Scientist: The target is a DUF3067 family protein from Trebouxiophyceae: MEKARLRLSRTFETPSISGQELRDLIVEKWGRSYDTRLHKRGQRMYLQIMWKFLEQRSFHLNENEYQAQLDAVAEYLTLWRVGPTVRAAIRSAPPRGPGYTGGGGARAVSIPLDVQVDGARSGEWDSF

The starting nanobody is: EVQLVESGGGLVQAGGSLRLSCVASGINIEDYMMAWYRQPPGNERDWVATILDGFTLYADSVKGRFTVSRDNAKNTLYLQMNSLEPEDTATYYCWDQFHSIWGQGTLVTVSS

Folding the sequences together gives this model.
Amino acid sequence: MEKARLRLSRTFETPSISGQELRDLIVEKWGRSYDTRLHKRGQRMYLQIMWKFLEQRSFHLNENEYQAQLDAVAEYLTLWRVGPTVRAAIRSAPPRGPGYTGGGGARAVSIPLDVQVDGARSGEWDSF
Amino acid sequence: EVQLVESGGGLVQAGGSLRLSCVASGINIEDYMMAWYRQPPGNERDWVATILDGFTLYADSVKGRFTVSRDNAKNTLYLQMNSLEPEDTATYYCWDQFHSIWGQGTLVTVSS
Repeated sequence: MEKARLRLSRTFETPSISGQELRDLIVEKWGRSYDTRLHKRGQRMYLQIMWKFLEQRSFHLNENEYQAQLDAVAEYLTLWRVGPTVRAAIRSAPPRGPGYTGGGGARAVSIPLDVQVDGARSGEWDSF
Repeated sequence: EVQLVESGGGLVQAGGSLRLSCVASGINIEDYMMAWYRQPPGNERDWVATILDGFTLYADSVKGRFTVSRDNAKNTLYLQMNSLEPEDTATYYCWDQFHSIWGQGTLVTVSS
């Protein structure tokens, strides 16, 4: 396999992911601009795709606020070099996306992230 | 009940500085993505800055002038605003991404 062909296919392996790509992945997979959450629990970072979505009348953010939040999420995913993890997890997830479970409950799609927490994290983020 | 309460806004002349505070109750802000947004008079809310686990992000319009930080022991988010310009005039909101909770806002007015 030629190095030139590897470079031409590198987009599928790139660690970077934009907010627009993340939105496109979610919409292509589940049909809605679902909300996202990042949070740390213990030593593990999680990306969750939530059951509420922009196209709902009751959604808590307008389009610009949603996009700004999603762009910020994507910048963290890029800095942590977990873009491929997120692409793979969304593509392999069940076709039934986030939603209400009946009986008053709801379900997110949760993606655990392998985040490097040592000094490289601090240096890279400070350059923003 | 989860609450975010902003304070520290006021009237300041261009070139001045202010520090905003956002005291949280009912949640532990240490583990969540926290942000500052601002709403200029007659406009939509614009993103200002985000902090998660010590990582910070800034809108281009405030980069180098504003610093977001937090004191986890006080469960308080801060926004240090330096070199203020009239276009920084807005109501500033603290936001907790995970719980989708906004504060009530604190008004910053920058006079020329």

All structures, and all verdicts on stronger, weaker or unchanged binding, are computed rather than measured.

What does Asp53Gly/Phe55Tyr do in the binder's CDR2, numbering each chain sequentially?

Colleague: Asp53 forms salt bridges with target Lys40 and Arg121, while Phe55 rests against target Tyr76, Trp80 and Trp125. Predicted binding is weaker. Tyr55 keeps Tyr76 but trades both tryptophans for target Leu79, and glycine forms no salt bridges. Either loss could matter, and the starting design remains the current lead.

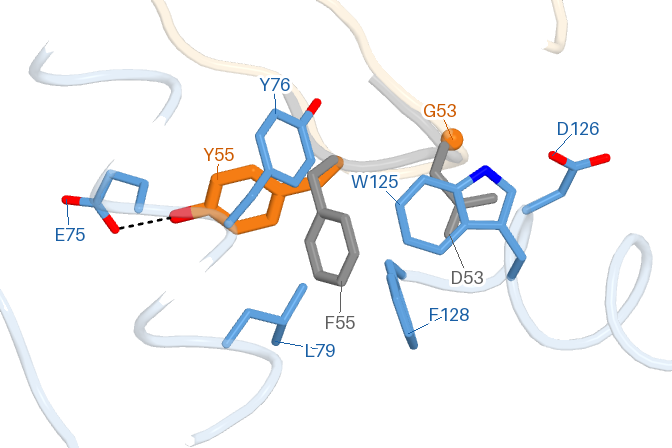
Asp53Gly/Phe55Tyr near target Tyr76, Leu79 and Trp125, with old side chains gray, new ones orange and target residues blue. Each close-up shows one of several predicted models, with close polar atoms joined by dashes; the description keeps to bonds found in a majority of the models.

Scientist: And Leu52Val/Leu57Phe, in the same loop?

Colleague: Leu52 nestles among target Leu38, Met45, Tyr76 and Trp80; Leu57 meets target Ala72, Glu75, Tyr76 and Phe128. The predicted loss is large, with no reliable binding pose. Valine may be too short to fill that hydrophobic pocket.

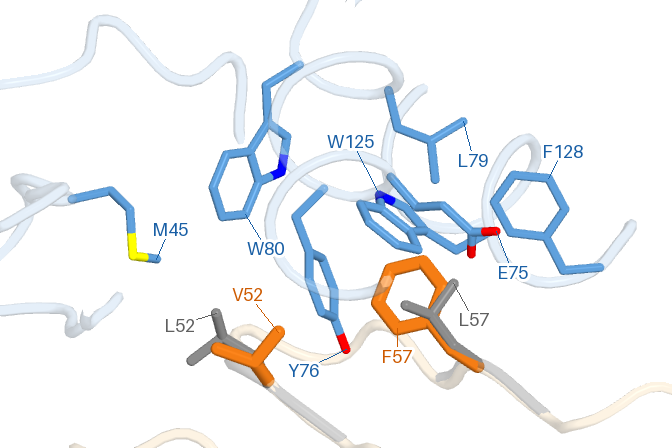
Leu52Val/Leu57Phe beside target Met45, Glu75, Tyr76 and Trp80.

Scientist: What about Leu57Trp/Gln97Arg?

Colleague: Leu57 lies along the target's Tyr76 helix, and Gln97 in CDR3 hydrogen-bonds to target Gln69 and the backbone of Thr36 and Leu38. This design ranks far lower and cannot be placed confidently. Either larger side chain might crowd the interface.

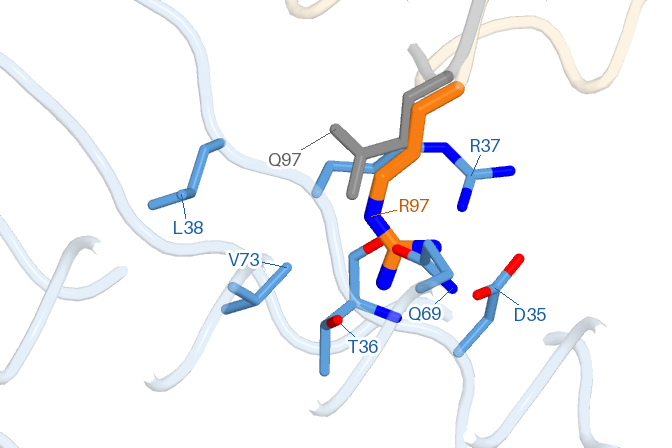
Gln97Arg with target Thr36, Arg37, Leu38 and Gln69.

Scientist: How does Met33His/Leu57Thr fare?

Colleague: Met33 in CDR1 touches target Val73 and Tyr76, on the helix that binder Leu57 also covers. Predicted binding is much weaker. No convincing pose emerges, perhaps because polar residues suit this hydrophobic surface poorly.

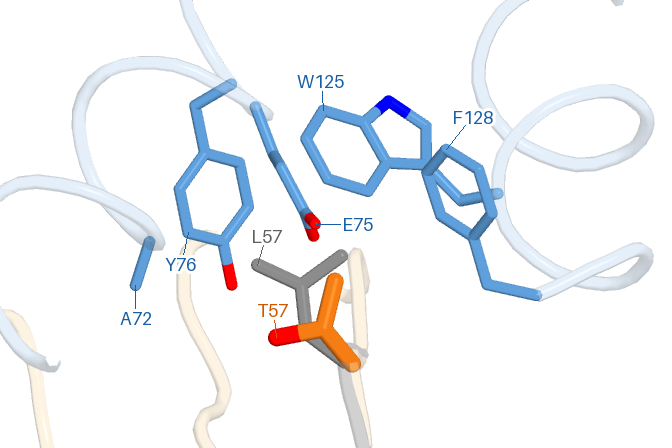
Leu57Thr near target Ala72, Glu75 and Tyr76.

Scientist: What happens with Asp53Gln/Thr56Ile in CDR2?

Colleague: Asp53 pairs with target Lys40 and Arg121, while Thr56 only grazes target Tyr76, Trp125 and Phe128. The pair is predicted to be tolerated, ranking about level, and is not kept. Gln53 rests on target Met45, possibly offsetting the lost salt bridges.

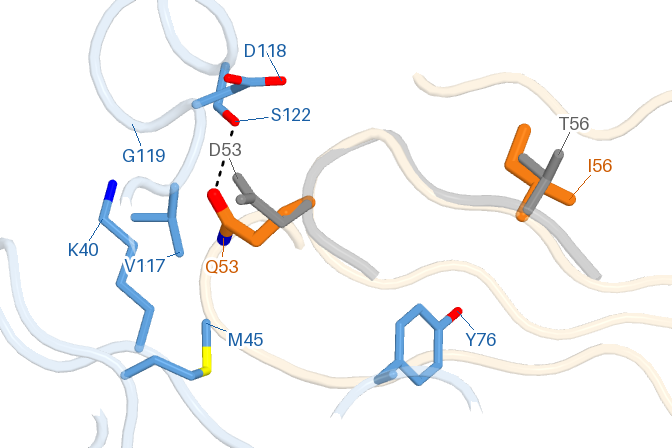
Asp53Gln/Thr56Ile with target Lys40, Met45 and Tyr76.

Scientist: And Leu52Trp/Phe55Asp?

Colleague: Both original residues lie against target Tyr76 and Trp80. The mutations are predicted to be severely damaging, leaving the binder's placement uncertain. Tryptophan may overfill the pocket, and aspartate would bring charge to a hydrophobic patch.

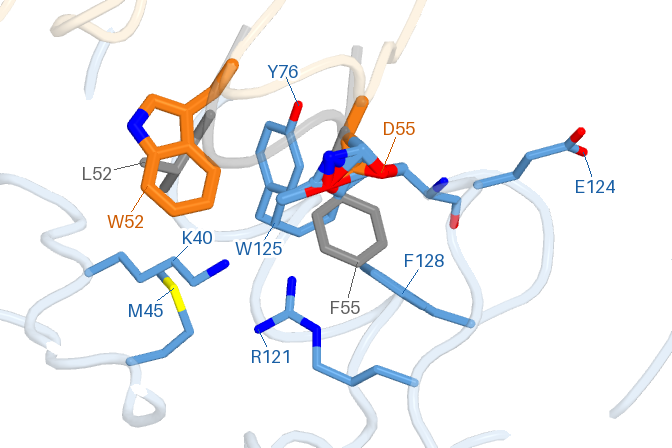
Leu52Trp/Phe55Asp near target Met45, Tyr76 and Trp125.

Scientist: What does Thr56Ala/Ser100Pro do?

Colleague: Thr56 skims target Tyr76, whereas Ser100 in CDR3 hydrogen-bonds to target Arg37 and His60. This is a predicted gain and becomes the current lead. Pro100 sits against His60 without those bonds, and binder Tyr32 gains contact with target Arg37 and a hydrogen bond to His39. Proline may steady the loop, but neither mutation is isolated.

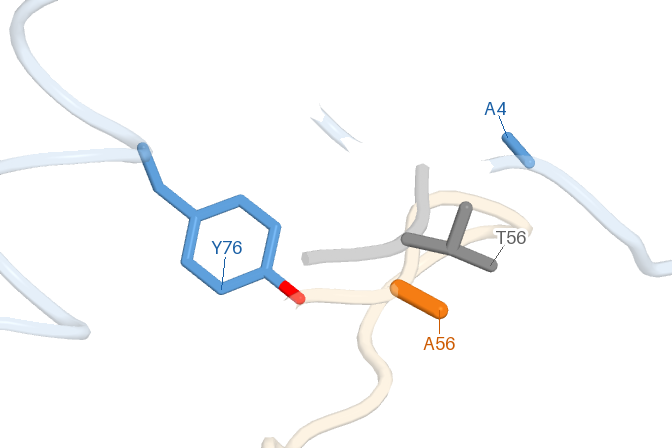
Thr56Ala beside target Ala4 and Tyr76.

Scientist: From there, what about Leu57Gly/Tyr58Phe?

Colleague: Leu57 covers target Ala72, Glu75 and Tyr76; its CDR2 neighbor Tyr58 has no lasting contact. Predicted binding is far weaker, without a dependable pose. Glycine would leave that stretch of helix uncovered and may loosen the loop.

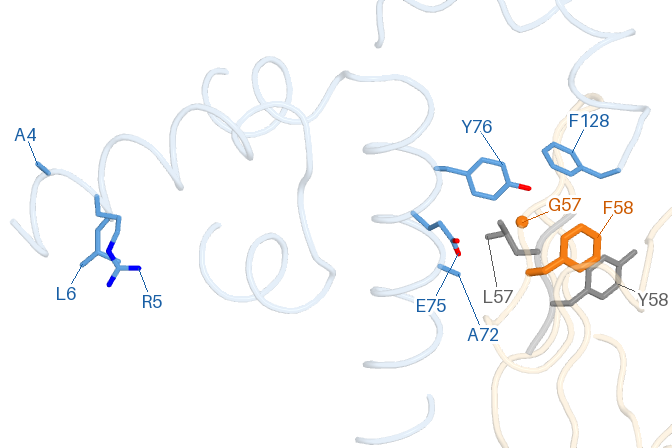
Leu57Gly/Tyr58Phe with target Ala72, Glu75 and Tyr76.

Scientist: And Trp95Asn/Gln97Val in CDR3?

Colleague: Trp95 leans on target His60 and Leu61 and hydrogen-bonds to Gln69; Gln97 bonds to the target's Thr36 backbone. The design ranks far lower. The binder shifts, Asn95 holds no stable contact, and Val97 meets only Gln69. Losing both aromatic packing and hydrogen bonds probably explains it.

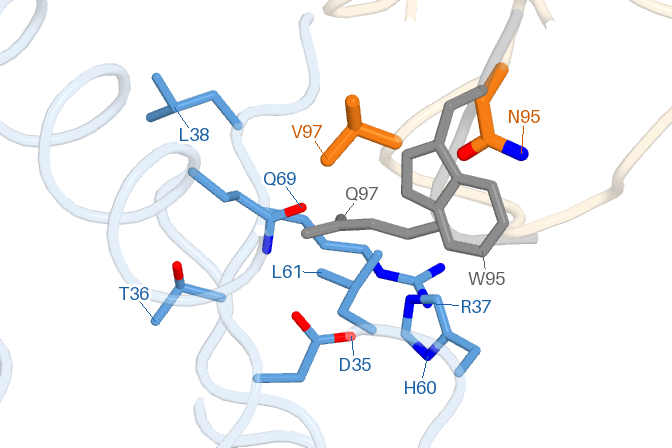
Trp95Asn/Gln97Val near target Thr36, His60, Leu61 and Gln69.

Scientist: How does Thr50Ala/Phe55Val in CDR2 fare?

Colleague: Thr50 touches target Ala72 and Tyr76, and Phe55 now meets target Tyr76 and Leu79. Predicted binding is stronger, making this the current lead. Ala50 only brushes Tyr76, while Val55 retains its packing and backbone hydrogen bond there. Binder Trp47 reaches Ala72, and binder Asp53 reaches target Val117 and Asp118, so smaller side chains may let neighbors settle closer.

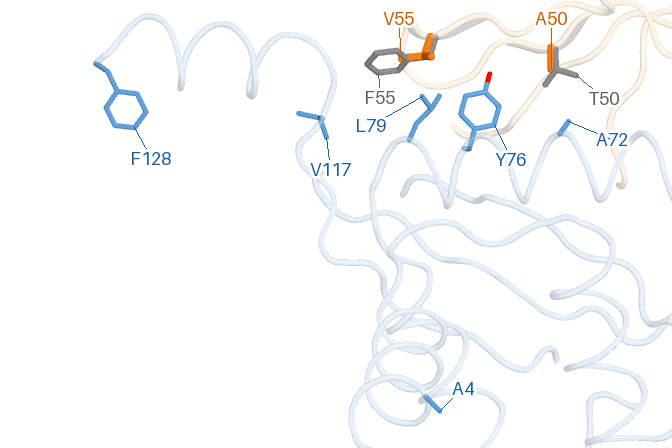
Thr50Ala/Phe55Val beside target Ala72, Tyr76 and Leu79.

Scientist: What about Tyr32Ser/Val55Tyr/Gln97Asn, across all three loops?

Colleague: Tyr32 contacts target Arg37 and His39, Val55 meets target Tyr76, and Gln97 engages target Thr36 and Arg37. Together the mutations are predicted to weaken binding. Ser32 makes little contact, yet Tyr55 adds target Leu79 and Ser122, and Asn97 adds hydrogen bonds to target Leu38 and Gln69. The contacts don't clearly explain the loss.

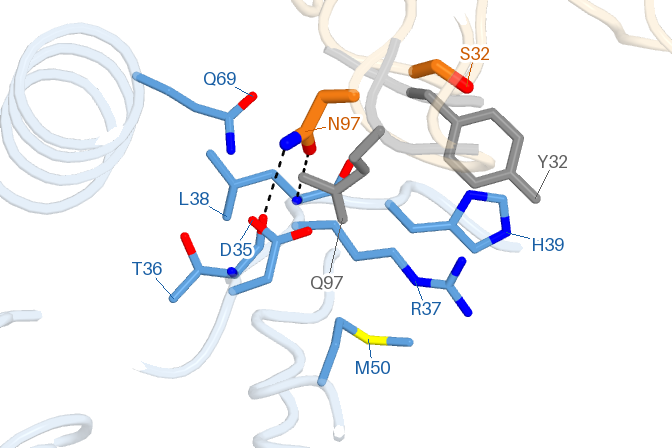
Tyr32Ser/Gln97Asn with target Thr36, Arg37, His39 and Gln69.

Scientist: And Glu30Ser/Val55Tyr/Gln97Asn?

Colleague: Glu30 in CDR1 just reaches target Lys40, while binder Val55 and Gln97 sit as before. The predicted loss is large. Ser30 loses contact, Asn97 again adds hydrogen bonds, and Tyr55 reaches target Leu79, but binder Asp53 leaves target Asp118. Tyrosine might disturb how CDR2 sits.

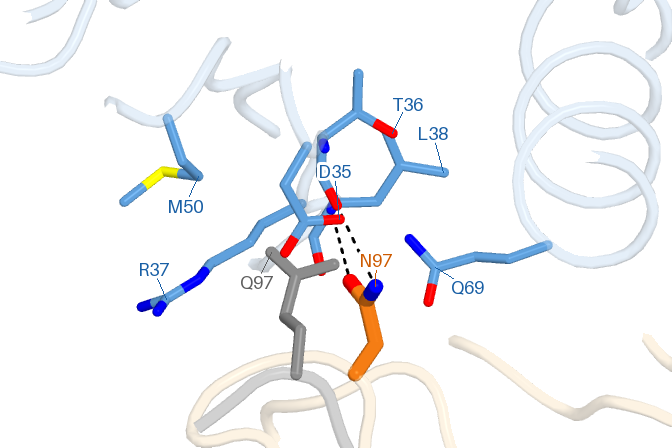
Gln97Asn near target Thr36, Leu38 and Gln69.

Scientist: What happens with Tyr32Ser/Ala50Thr/Gln97Asn?

Colleague: Tyr32 and Gln97 flank target Arg37, and Ala50 grazes target Tyr76. This combination is predicted to be advantageous and becomes the current lead. Ser32 has no steady partner, Thr50 regains target Ala72 and Tyr76, and Asn97 bonds to target Gln69 and the Thr36 and Leu38 backbone. Binder Phe98 also engages target Arg37 and His39. Since Tyr32Ser/Gln97Asn ranks lower alongside Val55Tyr, the difference lies in keeping Val55, restoring Thr50, or both.

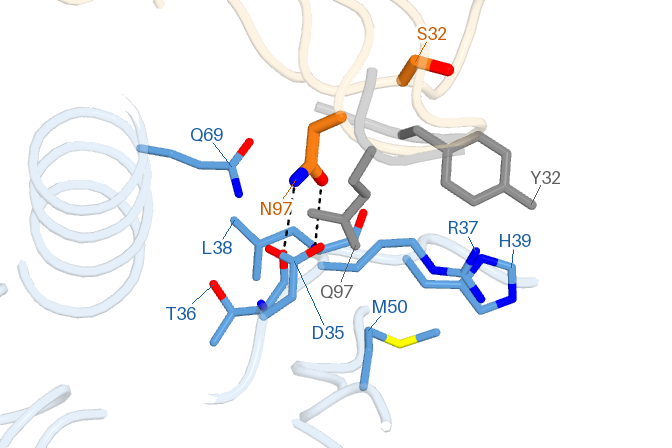
Tyr32Ser/Gln97Asn beside target Thr36, Leu38, His39 and Gln69.

Scientist: How about Ser32Tyr/Val55Tyr/Phe98Trp?

Colleague: Ser32 is free, Val55 rests on target Tyr76, and Phe98 in CDR3 lies against target Arg37 and His39. Predicted binding is much weaker. All three new residues add contacts, with Tyr55 reaching target Leu79, Ala120 and Trp125, but binder Trp95 loses target His60 and its hydrogen bond to Gln69. Every design with Tyr55 ranks lower, suggesting a poor fit, though that mutation is never isolated.

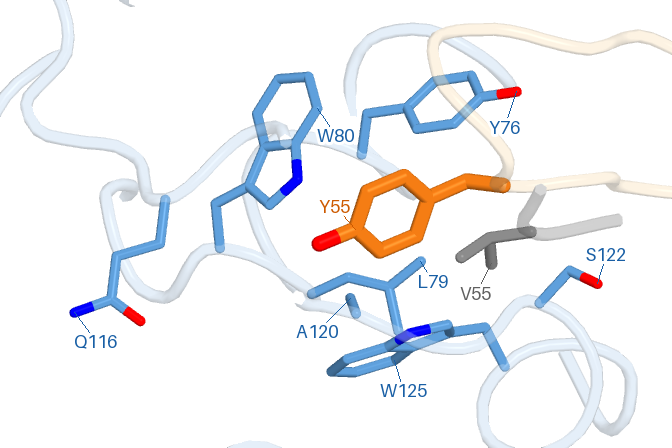
Val55Tyr with target Tyr76, Leu79, Ala120 and Trp125.

Scientist: And Leu57Phe/Pro100Ser?

Colleague: Leu57 spans target Ala72, Glu75 and Tyr76, and Pro100 touches target His60. Predicted binding is about unchanged, so the current lead stays. Phe57 keeps Glu75 and Tyr76, while Ser100 brushes His60. Phenylalanine apparently fits here, which points to valine as the likelier problem in Leu52Val/Leu57Phe.

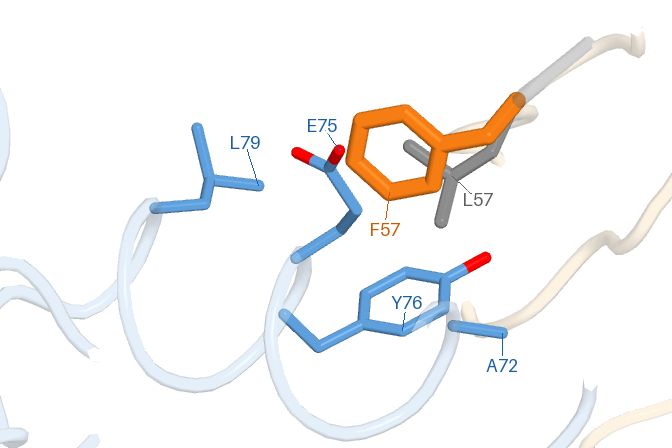
Leu57Phe near target Ala72, Glu75 and Tyr76.

Scientist: What does Ile51Thr/Asn97Tyr do?

Colleague: Ile51 in CDR2 hardly meets target Tyr76, whereas Asn97 hydrogen-bonds to target Thr36, Leu38 and Gln69. The design ranks lower. Thr51 remains marginal, and Tyr97 merely rests on Gln69, so the missing hydrogen bonds probably matter.

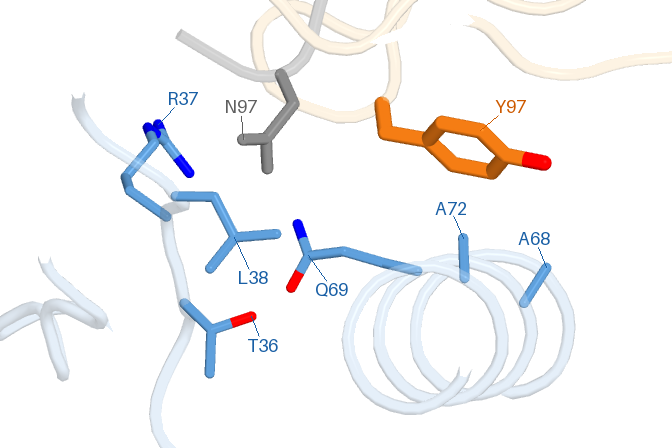
Asn97Tyr beside target Thr36, Leu38 and Gln69.

Scientist: And Ile51His/Asn97Tyr?

Colleague: Again, Ile51 skims target Tyr76 and Asn97 links the target's strand to Gln69. This is a predicted loss. His51 adds no real contact and Tyr97 forfeits the same bonds, which supports a preference for a small amide there.

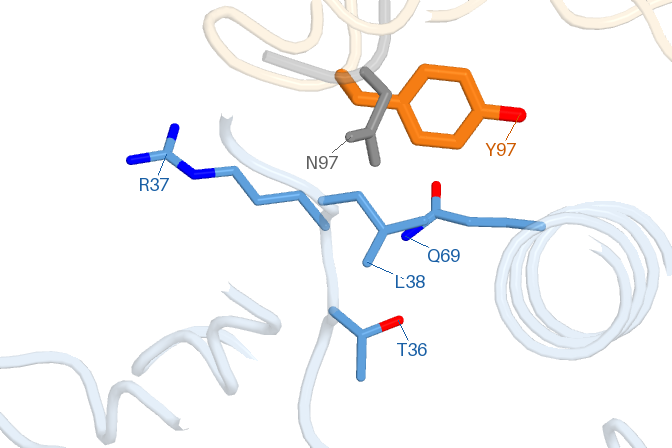
Asn97Tyr with target Thr36, Arg37, Leu38 and Gln69.

Scientist: Which design ranks highest overall?

Colleague: The one carrying Tyr32Ser/Phe55Val/Thr56Ala/Gln97Asn/Ser100Pro, with a confidently modelled interface and far stronger predicted binding than the start. Its sequence is: EVQLVESGGGLVQAGGSLRLSCVASGINIEDSMMAWYRQPPGNERDWVATILDGVALYADSVKGRFTVSRDNAKNTLYLQMNSLEPEDTATYYCWDNFHPIWGQGTLVTVSS

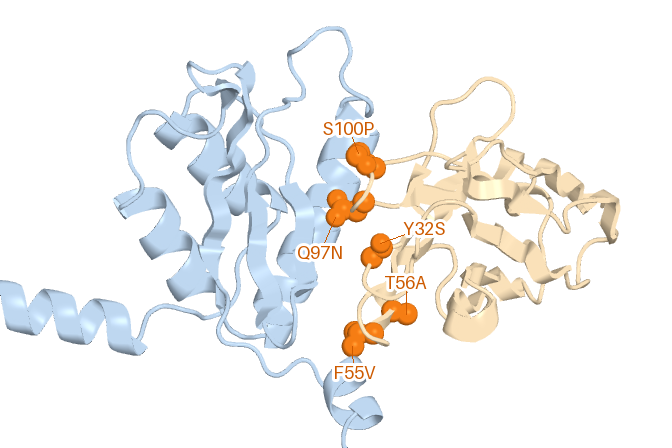
The final complex, with the target pale blue, the binder pale orange and the mutated side chains as orange spheres.

Scientist: So what does this target want from a binder?

Colleague: The predictions favor hydrophobic cover around target Tyr76, supplied by binder Met33, Leu52, a compact Val55, and leucine or phenylalanine at 57, with Thr50 alongside. They also favor an amide at binder position 97, asparagine in the best design, linking the target's Thr36 and Leu38 backbone to Gln69. Aromatic residues flank it: binder Trp95 on target His60 and Leu61, and binder Phe98 on target Arg37 and His39.

They disfavor designs that resize binder Leu52, replace Met33 or Trp95 with polar residues, or carry tyrosine or aspartate at 55, glycine, threonine or tryptophan at 57, or arginine, valine or tyrosine at 97. Because the mutations come in groups, these individual preferences are inferences, and extra contacts alone do not ensure stronger predicted binding.